# An antibody Fv against a helical site on a Phyllobacterium protein

An asparagine sat at the heart of this site, where the antibody's heavy chain (HC) and light chain (LC) both reached in with hydrogen bonds. It belonged to our target, a cytoplasmic protein from Phyllobacterium. None of these binders was made or tested; every structure and outcome was computed.

The target: MSMNEWKKERGAFLAAKSVREGEARQRLALQIFCNVDLDELLVQDEASRIHMCRRLTRLMERERLKGTNGHWSYDLNRHIGLKQALDALLARAKPRRVI

The starting Fv: VH: QVQLQQSGAELVRPGTSVKVSCKASGYTSTLPPIEWIKQRPGQGLEWIGVISADFGMANYNEKFRVKATLTADKSSSTAYMQLSSLTSDDSAVYFCARYGFDYWGQGTLVTVSA VL: DIVMTQAAPSVPVTPGESVSISCRSSKSLIDVFGINDLFWFLQRPGQSPQVLIYRASRRISGVPDRFSGSGSGTAFTLRISRVEAEDVGVYYCMQHLEVPYTFGSGTRLEIK

The two are predicted to dock like this:
Amino acid sequence: MSMNEWKKERGAFLAAKSVREGEARQRLALQIFCNVDLDELLVQDEASRIHMCRRLTRLMERERLKGTNGHWSYDLNRHIGLKQALDALLARAKPRRVI
Amino acid sequence: QVQLQQSGAELVRPGTSVKVSCKASGYTSTLPPIEWIKQRPGQGLEWIGVISADFGMANYNEKFRVKATLTADKSSSTAYMQLSSLTSDDSAVYFCARYGFDYWGQGTLVTVSA
Amino acid sequence: DIVMTQAAPSVPVTPGESVSISCRSSKSLIDVFGINDLFWFLQRPGQSPQVLIYRASRRISGVPDRFSGSGSGTAFTLRISRVEAEDVGVYYCMQHLEVPYTFGSGTRLEIK
Repeated sequence: MSMNEWKKERGAFLAAKSVREGEARQRLALQIFCNVDLDELLVQDEASRIHMCRRLTRLMERERLKGTNGHWSYDLNRHIGLKQALDALLARAKPRRVI
Repeated sequence: QVQLQQSGAELVRPGTSVKVSCKASGYTSTLPPIEWIKQRPGQGLEWIGVISADFGMANYNEKFRVKATLTADKSSSTAYMQLSSLTSDDSAVYFCARYGFDYWGQGTLVTVSA
Repeated sequence: DIVMTQAAPSVPVTPGESVSISCRSSKSLIDVFGINDLFWFLQRPGQSPQVLIYRASRRISGVPDRFSGSGSGTAFTLRISRVEAEDVGVYYCMQHLEVPYTFGSGTRLEIK
């Protein structure tokens, strides 16, 4: 195995590890900022998942507007946390291909 | 492993400014939101604010809005805090921490001495 | 601003015994999700703070189960069972319900 091939394999390993750590951080943000276990929510019925997505969307939009308007109660960490929770839920709640 | 490495101790005169850096390294290629916390000697902790390079925004404790300016540089994965018009009340250890407070920098001692 | 009160500035403990550290907030910390927005931190001598507990009762990964958080609303407790010498330091609670985030004044755990 050449030195360049070794560097490419090491780079791929580190990139995959970085992705897994990013996913773990998203789960922690959900647990810190939302009373939602993503795995538990995904086994509930579709109506429950849609309701949570709509709720997160409304909360996130409200926080975004507070930031835009300079509202005293704007919380950047909460805004980021709501966005991450919504993104994670939407990525998992979307229908997978069914054949 | 994620690490937050802060710049070294500063000994500065009253009325000057200082800029503290906080560099994120490890397996992430992006700068997470960075929190800044002040600890005066023998005293508790005060939240200064947070900066997100991705959101392009900072959020400040009103107490520090004039004293502190938070900036970030995505290309170097480094957040900065500038303290202006230094007085002896600004002598403290300043910590950076990432979003979620699960990783902290080692702290930067700032000493303001006449 | 939400005021966080840790009434005890220090708590002495004999190694192997249990101790409780109290924290009170001037306002309920329950957010719109029904979550108590409270952290517990430990700052060992000469070190940066480290988070132990989030959401009032959840341990961060790697924190021993002899640390447990309880309480809700305005009153919270950190319990440390079977105290070890490495547990010495200052314990802070912090609320993150609303900006600015605020810390309690700290409780120093001291070995007798």

Numbering runs sequentially along each chain, not by an antibody scheme. Binder residues carry HC or LC, and all others are the target's.

## Around Leu76 and Asn35

Trial 1 was HC Met57Ile + LC Arg55Tyr. The methionine lay against Tyr74 and Leu76, while the arginine hydrogen-bonded to Asn35 and the Gln31 backbone. The predicted verdict, against the starting design: strongly destabilizing for binding. No reliable pose emerged. Perhaps a rigid ring could not reproduce the arginine's bonds, though either mutation could have been responsible.

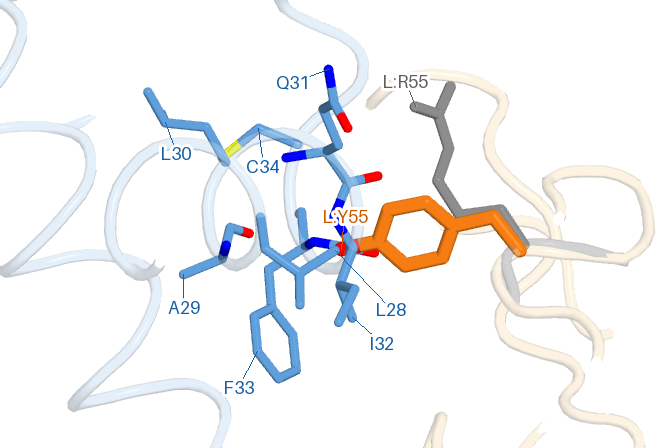
LC Arg55Tyr overlaid on the earlier pose near Gln31 and Ile32, with the old side chain gray, the new one orange and the target's residues blue. Each close-up shows one of several predicted models, with close polar atoms joined by dashes; the text goes by what most predictions agree on, which may be fewer bonds.

Trial 2, HC Pro33Ala + HC Phe55Ile, changed a proline resting on Ile80 and a ring spanning Leu76, His79, Ile80 and Lys83. Modelled with the target, the variant seemed no different as a binder, and it was not kept. The alanine only grazed Ile80, and the isoleucine held just Leu76. New contacts, HC Ser52 with Leu76 and HC Met57 with Gly67, may have compensated.

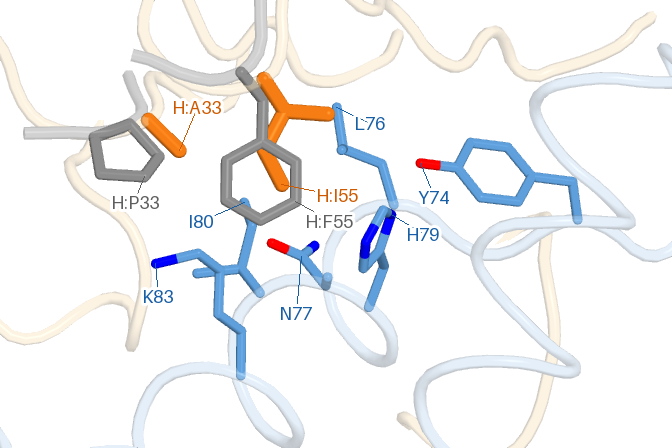
HC Pro33Ala + HC Phe55Ile beside Leu76, His79, Ile80 and Lys83.

Trial 3 was HC Asn59Arg + LC Tyr54Thr. The asparagine touched Leu76 and bonded to its backbone; the tyrosine covered Leu28 and Ile32 and bonded to Gln31. Introducing the pair was expected to lower binding sharply. The complex could not be placed with confidence. Arginine may have been too long for its spot, or threonine too short.

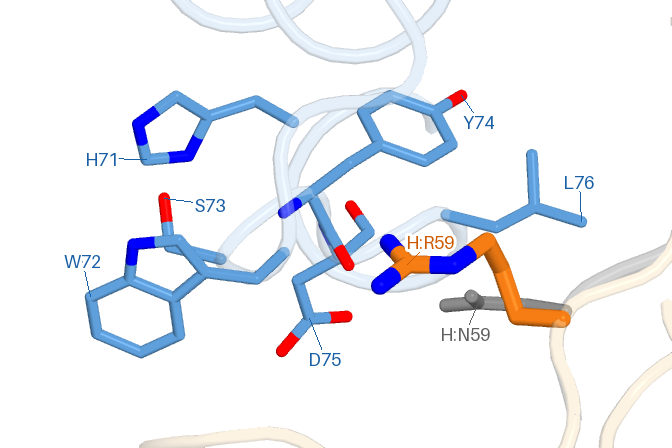
HC Asn59Arg overlaid on the earlier pose near Tyr74, Asp75 and Leu76.

Trial 4 was LC Phe33Trp + LC Asp37Leu. The phenylalanine sat among the target's Cys34, Asn35, Arg55, Leu56 and Leu59, and the aspartate formed a salt bridge with Arg78. The model said the pair strengthened the interface, and this became the current lead. Tryptophan kept those neighbours and added Met52, leucine gave up the bridge and merely brushed Ile32, and HC Asp102 gained a bridge to Arg25. The larger ring plausibly filled the pocket better, although neither mutation was tried alone.

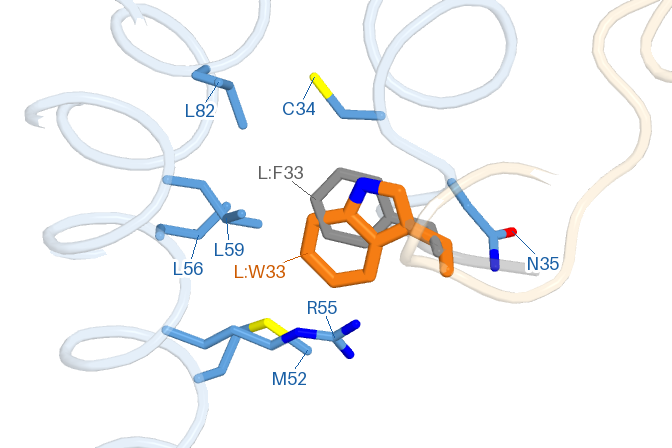
LC Phe33Trp among Cys34, Met52, Leu56 and Leu59.

## Asn77 and the heavy-chain loops

Trial 5 combined HC Glu35Tyr + LC Ile35Thr + LC Leu97Ile. The glutamate hydrogen-bonded to Asn77, the isoleucine touched Asn35, and the leucine's backbone bonded to Arg78. The computed verdict was heavily destabilizing for binding. With no dependable pose we can only infer, but a bulky tyrosine may have crowded Asn77.

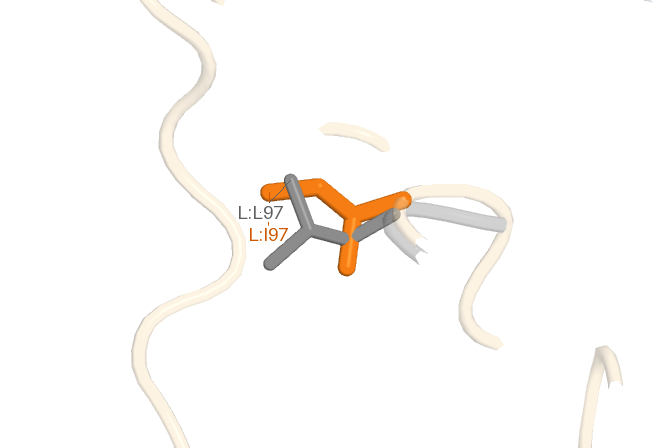
LC Leu97Ile overlaid on the earlier pose, with no target residue close enough to draw.

Trial 6 was HC Phe55Leu + HC Tyr99Leu. The phenylalanine still spanned Leu76, His79, Ile80 and Lys83. The tyrosine lay against the target's Ala29, Phe33, Asn77 and Ile80, bonding to the backbones of Asn77 and Gly81. In the model, this variant seemed a far weaker binder, and its pose was uncertain. Since trial 2 had tolerated losing the HC Phe55 ring, suspicion fell on the tyrosine's missing ring and hydroxyl.

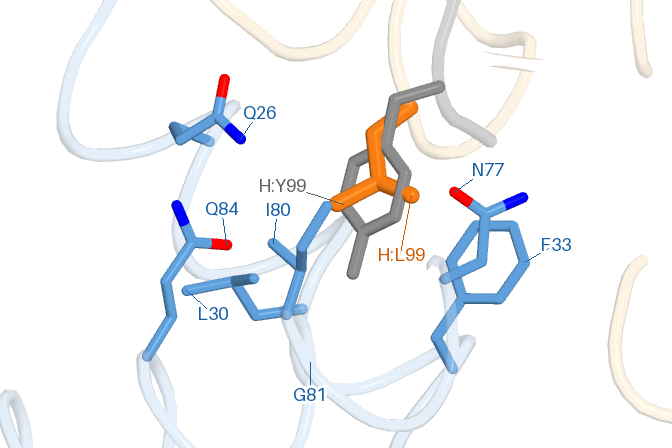
HC Tyr99Leu near the target's Phe33, Asn77, Ile80 and Gly81.

Trial 7, HC Phe55Tyr + HC Gly100Thr, changed that same phenylalanine and a glycine that scarcely reached the target's Ile32 and Phe33. Introducing them was predicted to raise binding, and both joined the current lead. The new tyrosine kept Ile80 and Lys83, while threonine settled against Leu28, Ala29 and Ile32. HC Tyr99 traded Asn77 and Ile80 for packing and a hydrogen bond with Gln84. Filling the gap beside the glycine was a likely contributor, though not an isolated one.

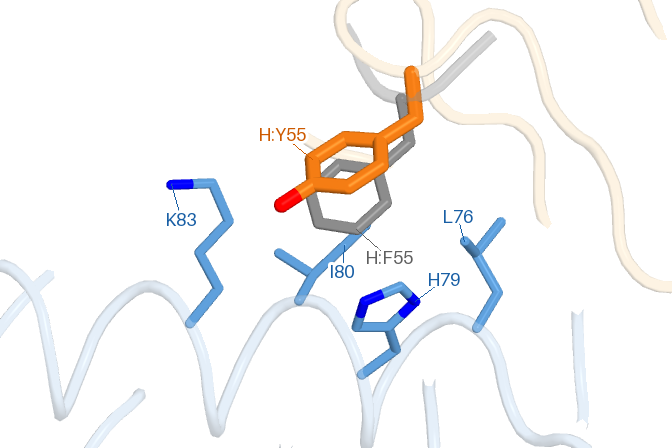
HC Phe55Tyr beside Leu76, His79, Ile80 and Lys83.

## From Lys17 to Ile32

Trial 8 was HC Tyr27Ile + HC Arg98Tyr. The tyrosine leaned on Lys17 and Ser18, its backbone bonding to Ser18. The arginine bridged to Glu21 while pressing against the like-charged Arg25. The model said these mutations weakened the interface. Isoleucine found no lasting contact, and the new tyrosine kept only Arg25. Relieving the repulsion apparently did not repay the lost bridge and packing.

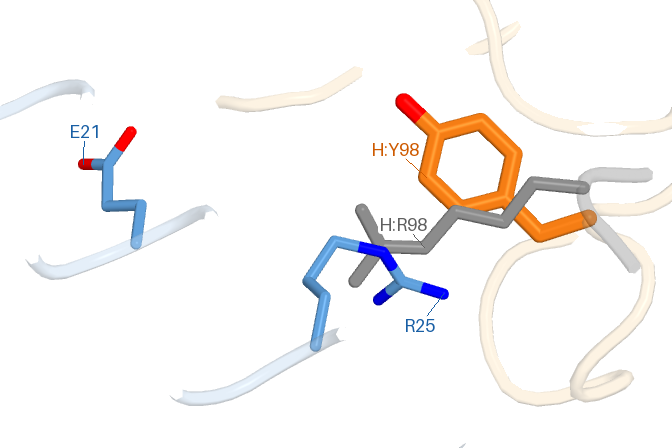
HC Arg98Tyr beside Glu21 and Arg25.

Trial 9 was HC Pro33Glu + LC Tyr54Ser + LC Leu97Phe. The proline touched Ile80, the tyrosine covered Leu28, Gln31 and Ile32, and the leucine's backbone held Arg78. The predicted verdict: severely destabilizing for binding, with no trustworthy pose. As in trial 3, shrinking LC Tyr54 may have uncovered a hydrophobic patch, though a charge beside Ile80 could also have hurt.

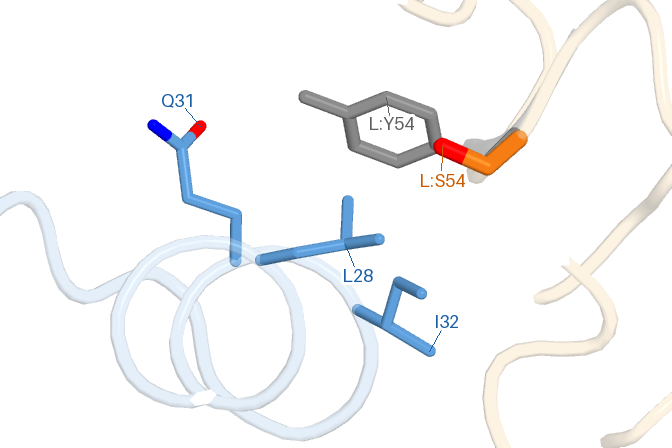
LC Tyr54Ser overlaid on the earlier pose near Leu28, Gln31 and Ile32.

Trial 10, HC Tyr27Ser + LC Arg58Pro, replaced the tyrosine on Lys17 and Ser18 and an arginine that skimmed Gln31. Modelled in complex, the variant looked like a weaker binder. Serine hardly reached Ser18 and Glu21, and proline made no steady contact. The lost ring was a plausible cause, as was proline's constraint on its loop.

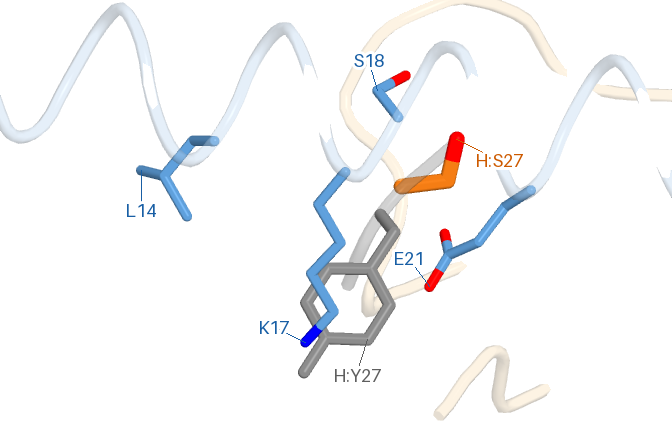
HC Tyr27Ser beside Leu14, Lys17, Ser18 and Glu21.

Trial 11 was HC Glu35Leu + HC Thr100Glu. The glutamate bonded to Asn77, and the threonine nestled against Leu28, Ala29 and Ile32. Introducing both was expected to lower binding greatly. No convincing pose remained. Leucine's side chain cannot hydrogen-bond, and a carboxylate is costly to bury among hydrophobic groups, so either could explain it.

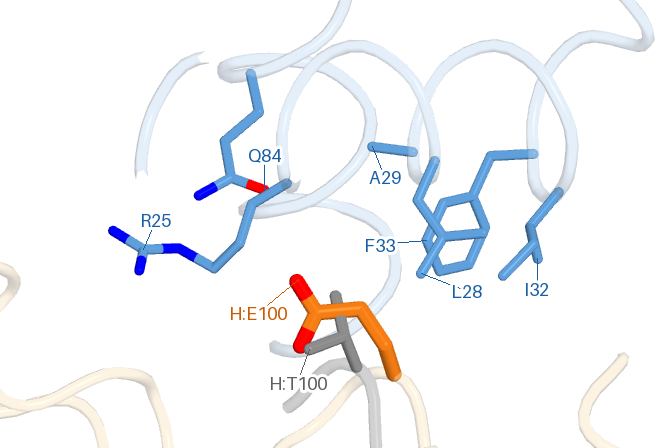
HC Thr100Glu near Leu28, Ala29 and Ile32.

## The rim and the centre

Trial 12 was HC Asp54Glu + LC Ile35Thr + LC Leu97Arg. The aspartate had no stable contact, the isoleucine touched Asn35, and the leucine's backbone bonded to Arg78. The model said the trio strengthened the interface, making this the current lead. Glutamate stayed free, threonine only grazed Asn35, and arginine kept the backbone bond while bringing a like charge near Arg78. Those contacts did not explain the gain, but the neighbours might. LC Arg58 now bonded to Asn35, and LC Arg55 swapped bonds to the Gln31 and Asn35 side chains for one to the Ile32 backbone, plus packing against Asn35.

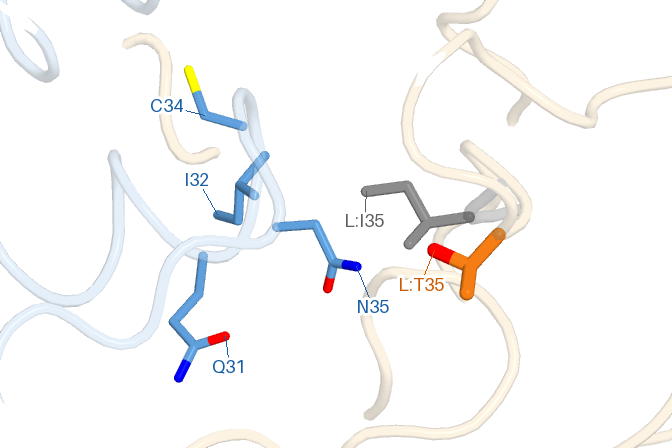
LC Ile35Thr beside Gln31, Ile32, Cys34 and Asn35.

Trial 13 was HC Tyr27Phe + LC Phe39Ile + LC Tyr101Lys. The HC tyrosine lay along Leu14, Lys17 and Ser18, the phenylalanine touched Ile32, and the LC tyrosine bonded to Asp75 and Asn77. The computed verdict was strongly destabilizing for binding, and the pose was unresolved. Lysine, although complementary in charge to Asp75, may have lacked the geometry to hold both partners; lost cover on Ile32 was another candidate.

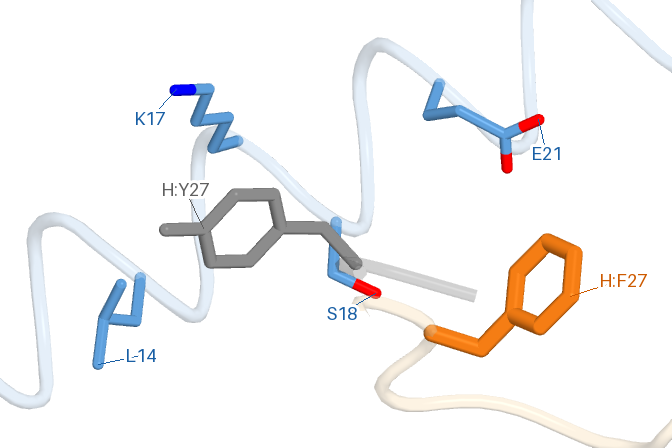
HC Tyr27Phe overlaid on the earlier pose near Leu14, Lys17 and Ser18.

Trial 14, HC Ser29Lys + HC Tyr99Lys, changed a serine without steady contacts and the tyrosine that touched the target's Ala29 and Phe33 and bonded to Gln84. The modelled variant seemed a much weaker binder. HC Lys29 remained unengaged, while HC Lys99 touched Phe33 and Asn77 but let go of Ala29 and Gln84. Putting a charge in an aromatic residue's seat was the likelier cause.

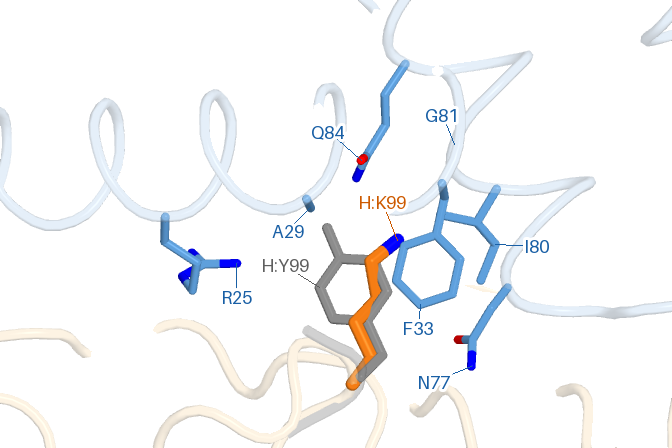
HC Tyr99Lys among the target's Ala29, Phe33, Asn77 and Gln84.

Trial 15 was HC Ser52Asn + LC Arg55Tyr. The serine brushed Leu76 and Ile80; the arginine bonded to the Gln31 and Ile32 backbones and rested on Asn35. Introducing these was predicted to lower binding steeply, and no reliable pose was found. LC Arg55Tyr had now fared badly with different partners, which suggested, without proving, that the arginine's hydrogen bonds mattered.

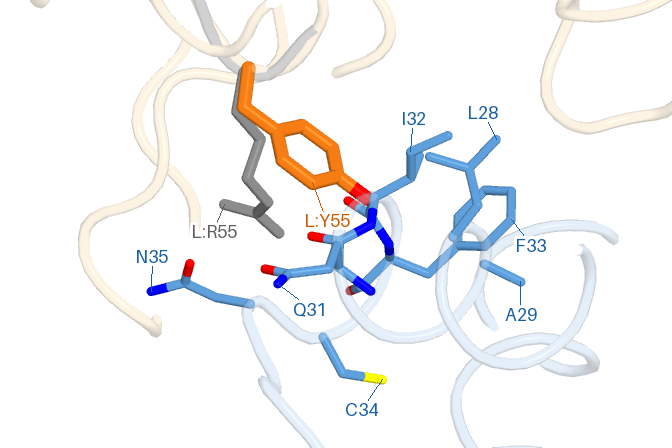
LC Arg55Tyr overlaid on the earlier pose near Gln31, Ile32 and Asn35.

Trial 16, HC Tyr27His + HC Thr28Ser, changed the ring along Leu14, Lys17 and Ser18 and a threonine in faint contact with Ser18 and Glu21. The model said the interface stayed about as strong, so the current lead stood. Histidine touched only Ser18, and serine held nothing steadily. Perhaps a smaller ring sufficed at this edge, though the contacts did not show why.

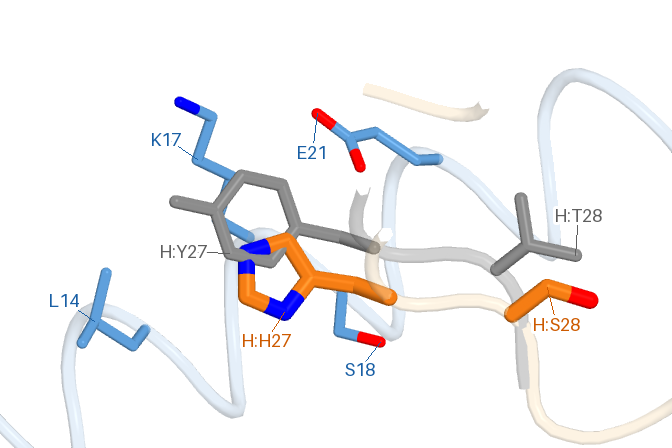
HC Tyr27His + HC Thr28Ser beside Leu14, Lys17, Ser18 and Glu21.

Trial 17 was HC Ser52Ala + LC Tyr101His. The serine skirted Leu76 and Ile80, and the tyrosine bonded to Asp75 and Asn77. The predicted verdict: greatly destabilizing for binding. Alanine rested against Leu76, while histidine kept the Asp75 bond but merely touched Asn77. The bond from LC Arg58 to Asn35 also went. Histidine may have been too short to do the tyrosine hydroxyl's job.

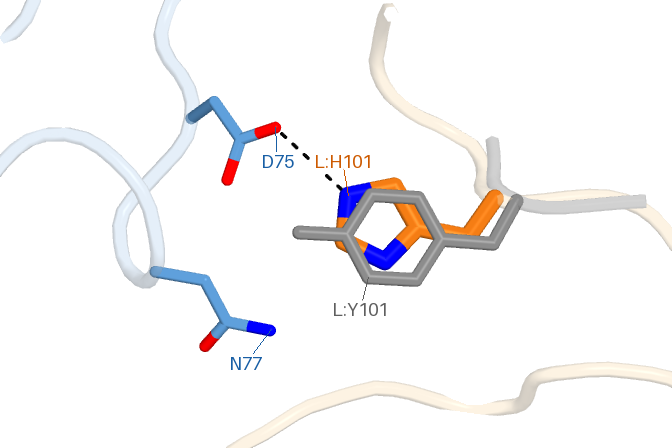
LC Tyr101His beside Asp75 and Asn77.

Trial 18 was HC Tyr55Leu + HC Thr100Gly + LC Trp33Phe. The tyrosine covered Ile80 and Lys83, the threonine met Leu28, Ala29 and Ile32, and the tryptophan occupied the Met52 pocket. Modelled with the target, this seemed a far weaker binder. Leucine lost Lys83, glycine made only glancing contacts, and phenylalanine exchanged Cys34 and Met52 for Val36 and Leu82. This fitted the idea that bulk had helped in trials 4 and 7, without separating the positions.

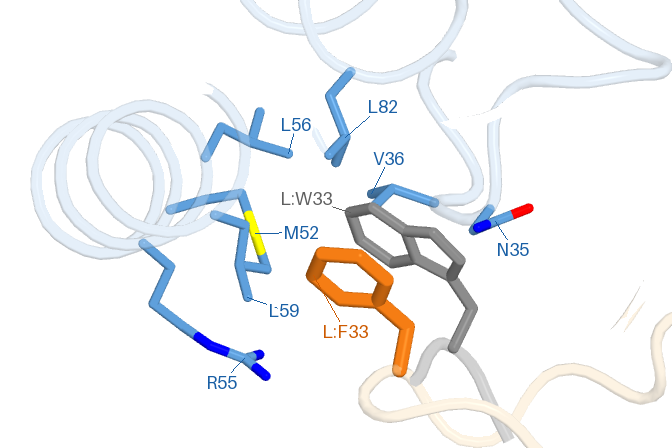
LC Trp33Phe among Val36, Met52, Leu56, Leu59 and Leu82.

## The whole interface

The best design came from trial 12 and was predicted to bind far better than the start. It carried HC Asp54Glu + HC Phe55Tyr + HC Gly100Thr + LC Phe33Trp + LC Ile35Thr + LC Asp37Leu + LC Leu97Arg.

Its sequence: VH: QVQLQQSGAELVRPGTSVKVSCKASGYTSTLPPIEWIKQRPGQGLEWIGVISAEYGMANYNEKFRVKATLTADKSSSTAYMQLSSLTSDDSAVYFCARYTFDYWGQGTLVTVSA VL: DIVMTQAAPSVPVTPGESVSISCRSSKSLIDVWGTNLLFWFLQRPGQSPQVLIYRASRRISGVPDRFSGSGSGTAFTLRISRVEAEDVGVYYCMQHREVPYTFGSGTRLEIK

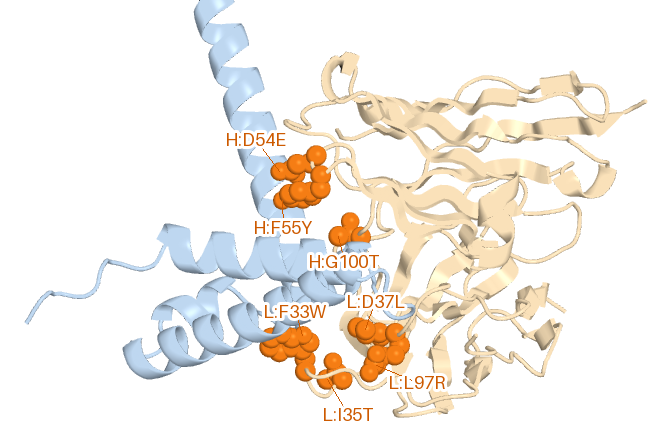
The final complex, with the target pale blue, the binder pale orange and side chains that differ from the start as orange spheres.

So what did this target want? Mutations always came in groups, so each preference is an inference. At the polar centre, the predictions favored HC Glu35 and LC Tyr101 bonding to Asn77, the latter also holding Asp75. Around Leu28 and Ile32, they favored uncharged cover from HC Thr100 and LC Tyr54, with LC Arg55 donating hydrogen bonds to the target's backbone. They also favored large aromatics, LC Trp33 toward Met52 and HC Tyr99 between Ala29 and Gln84. At the rim, they leaned toward tyrosine or histidine at HC position 27, with HC Arg98 facing Glu21.

The predictions argued against charges at HC positions 99 and 100, against shrinking the central tyrosines, and against giving up hydrogen bonds to Asn77.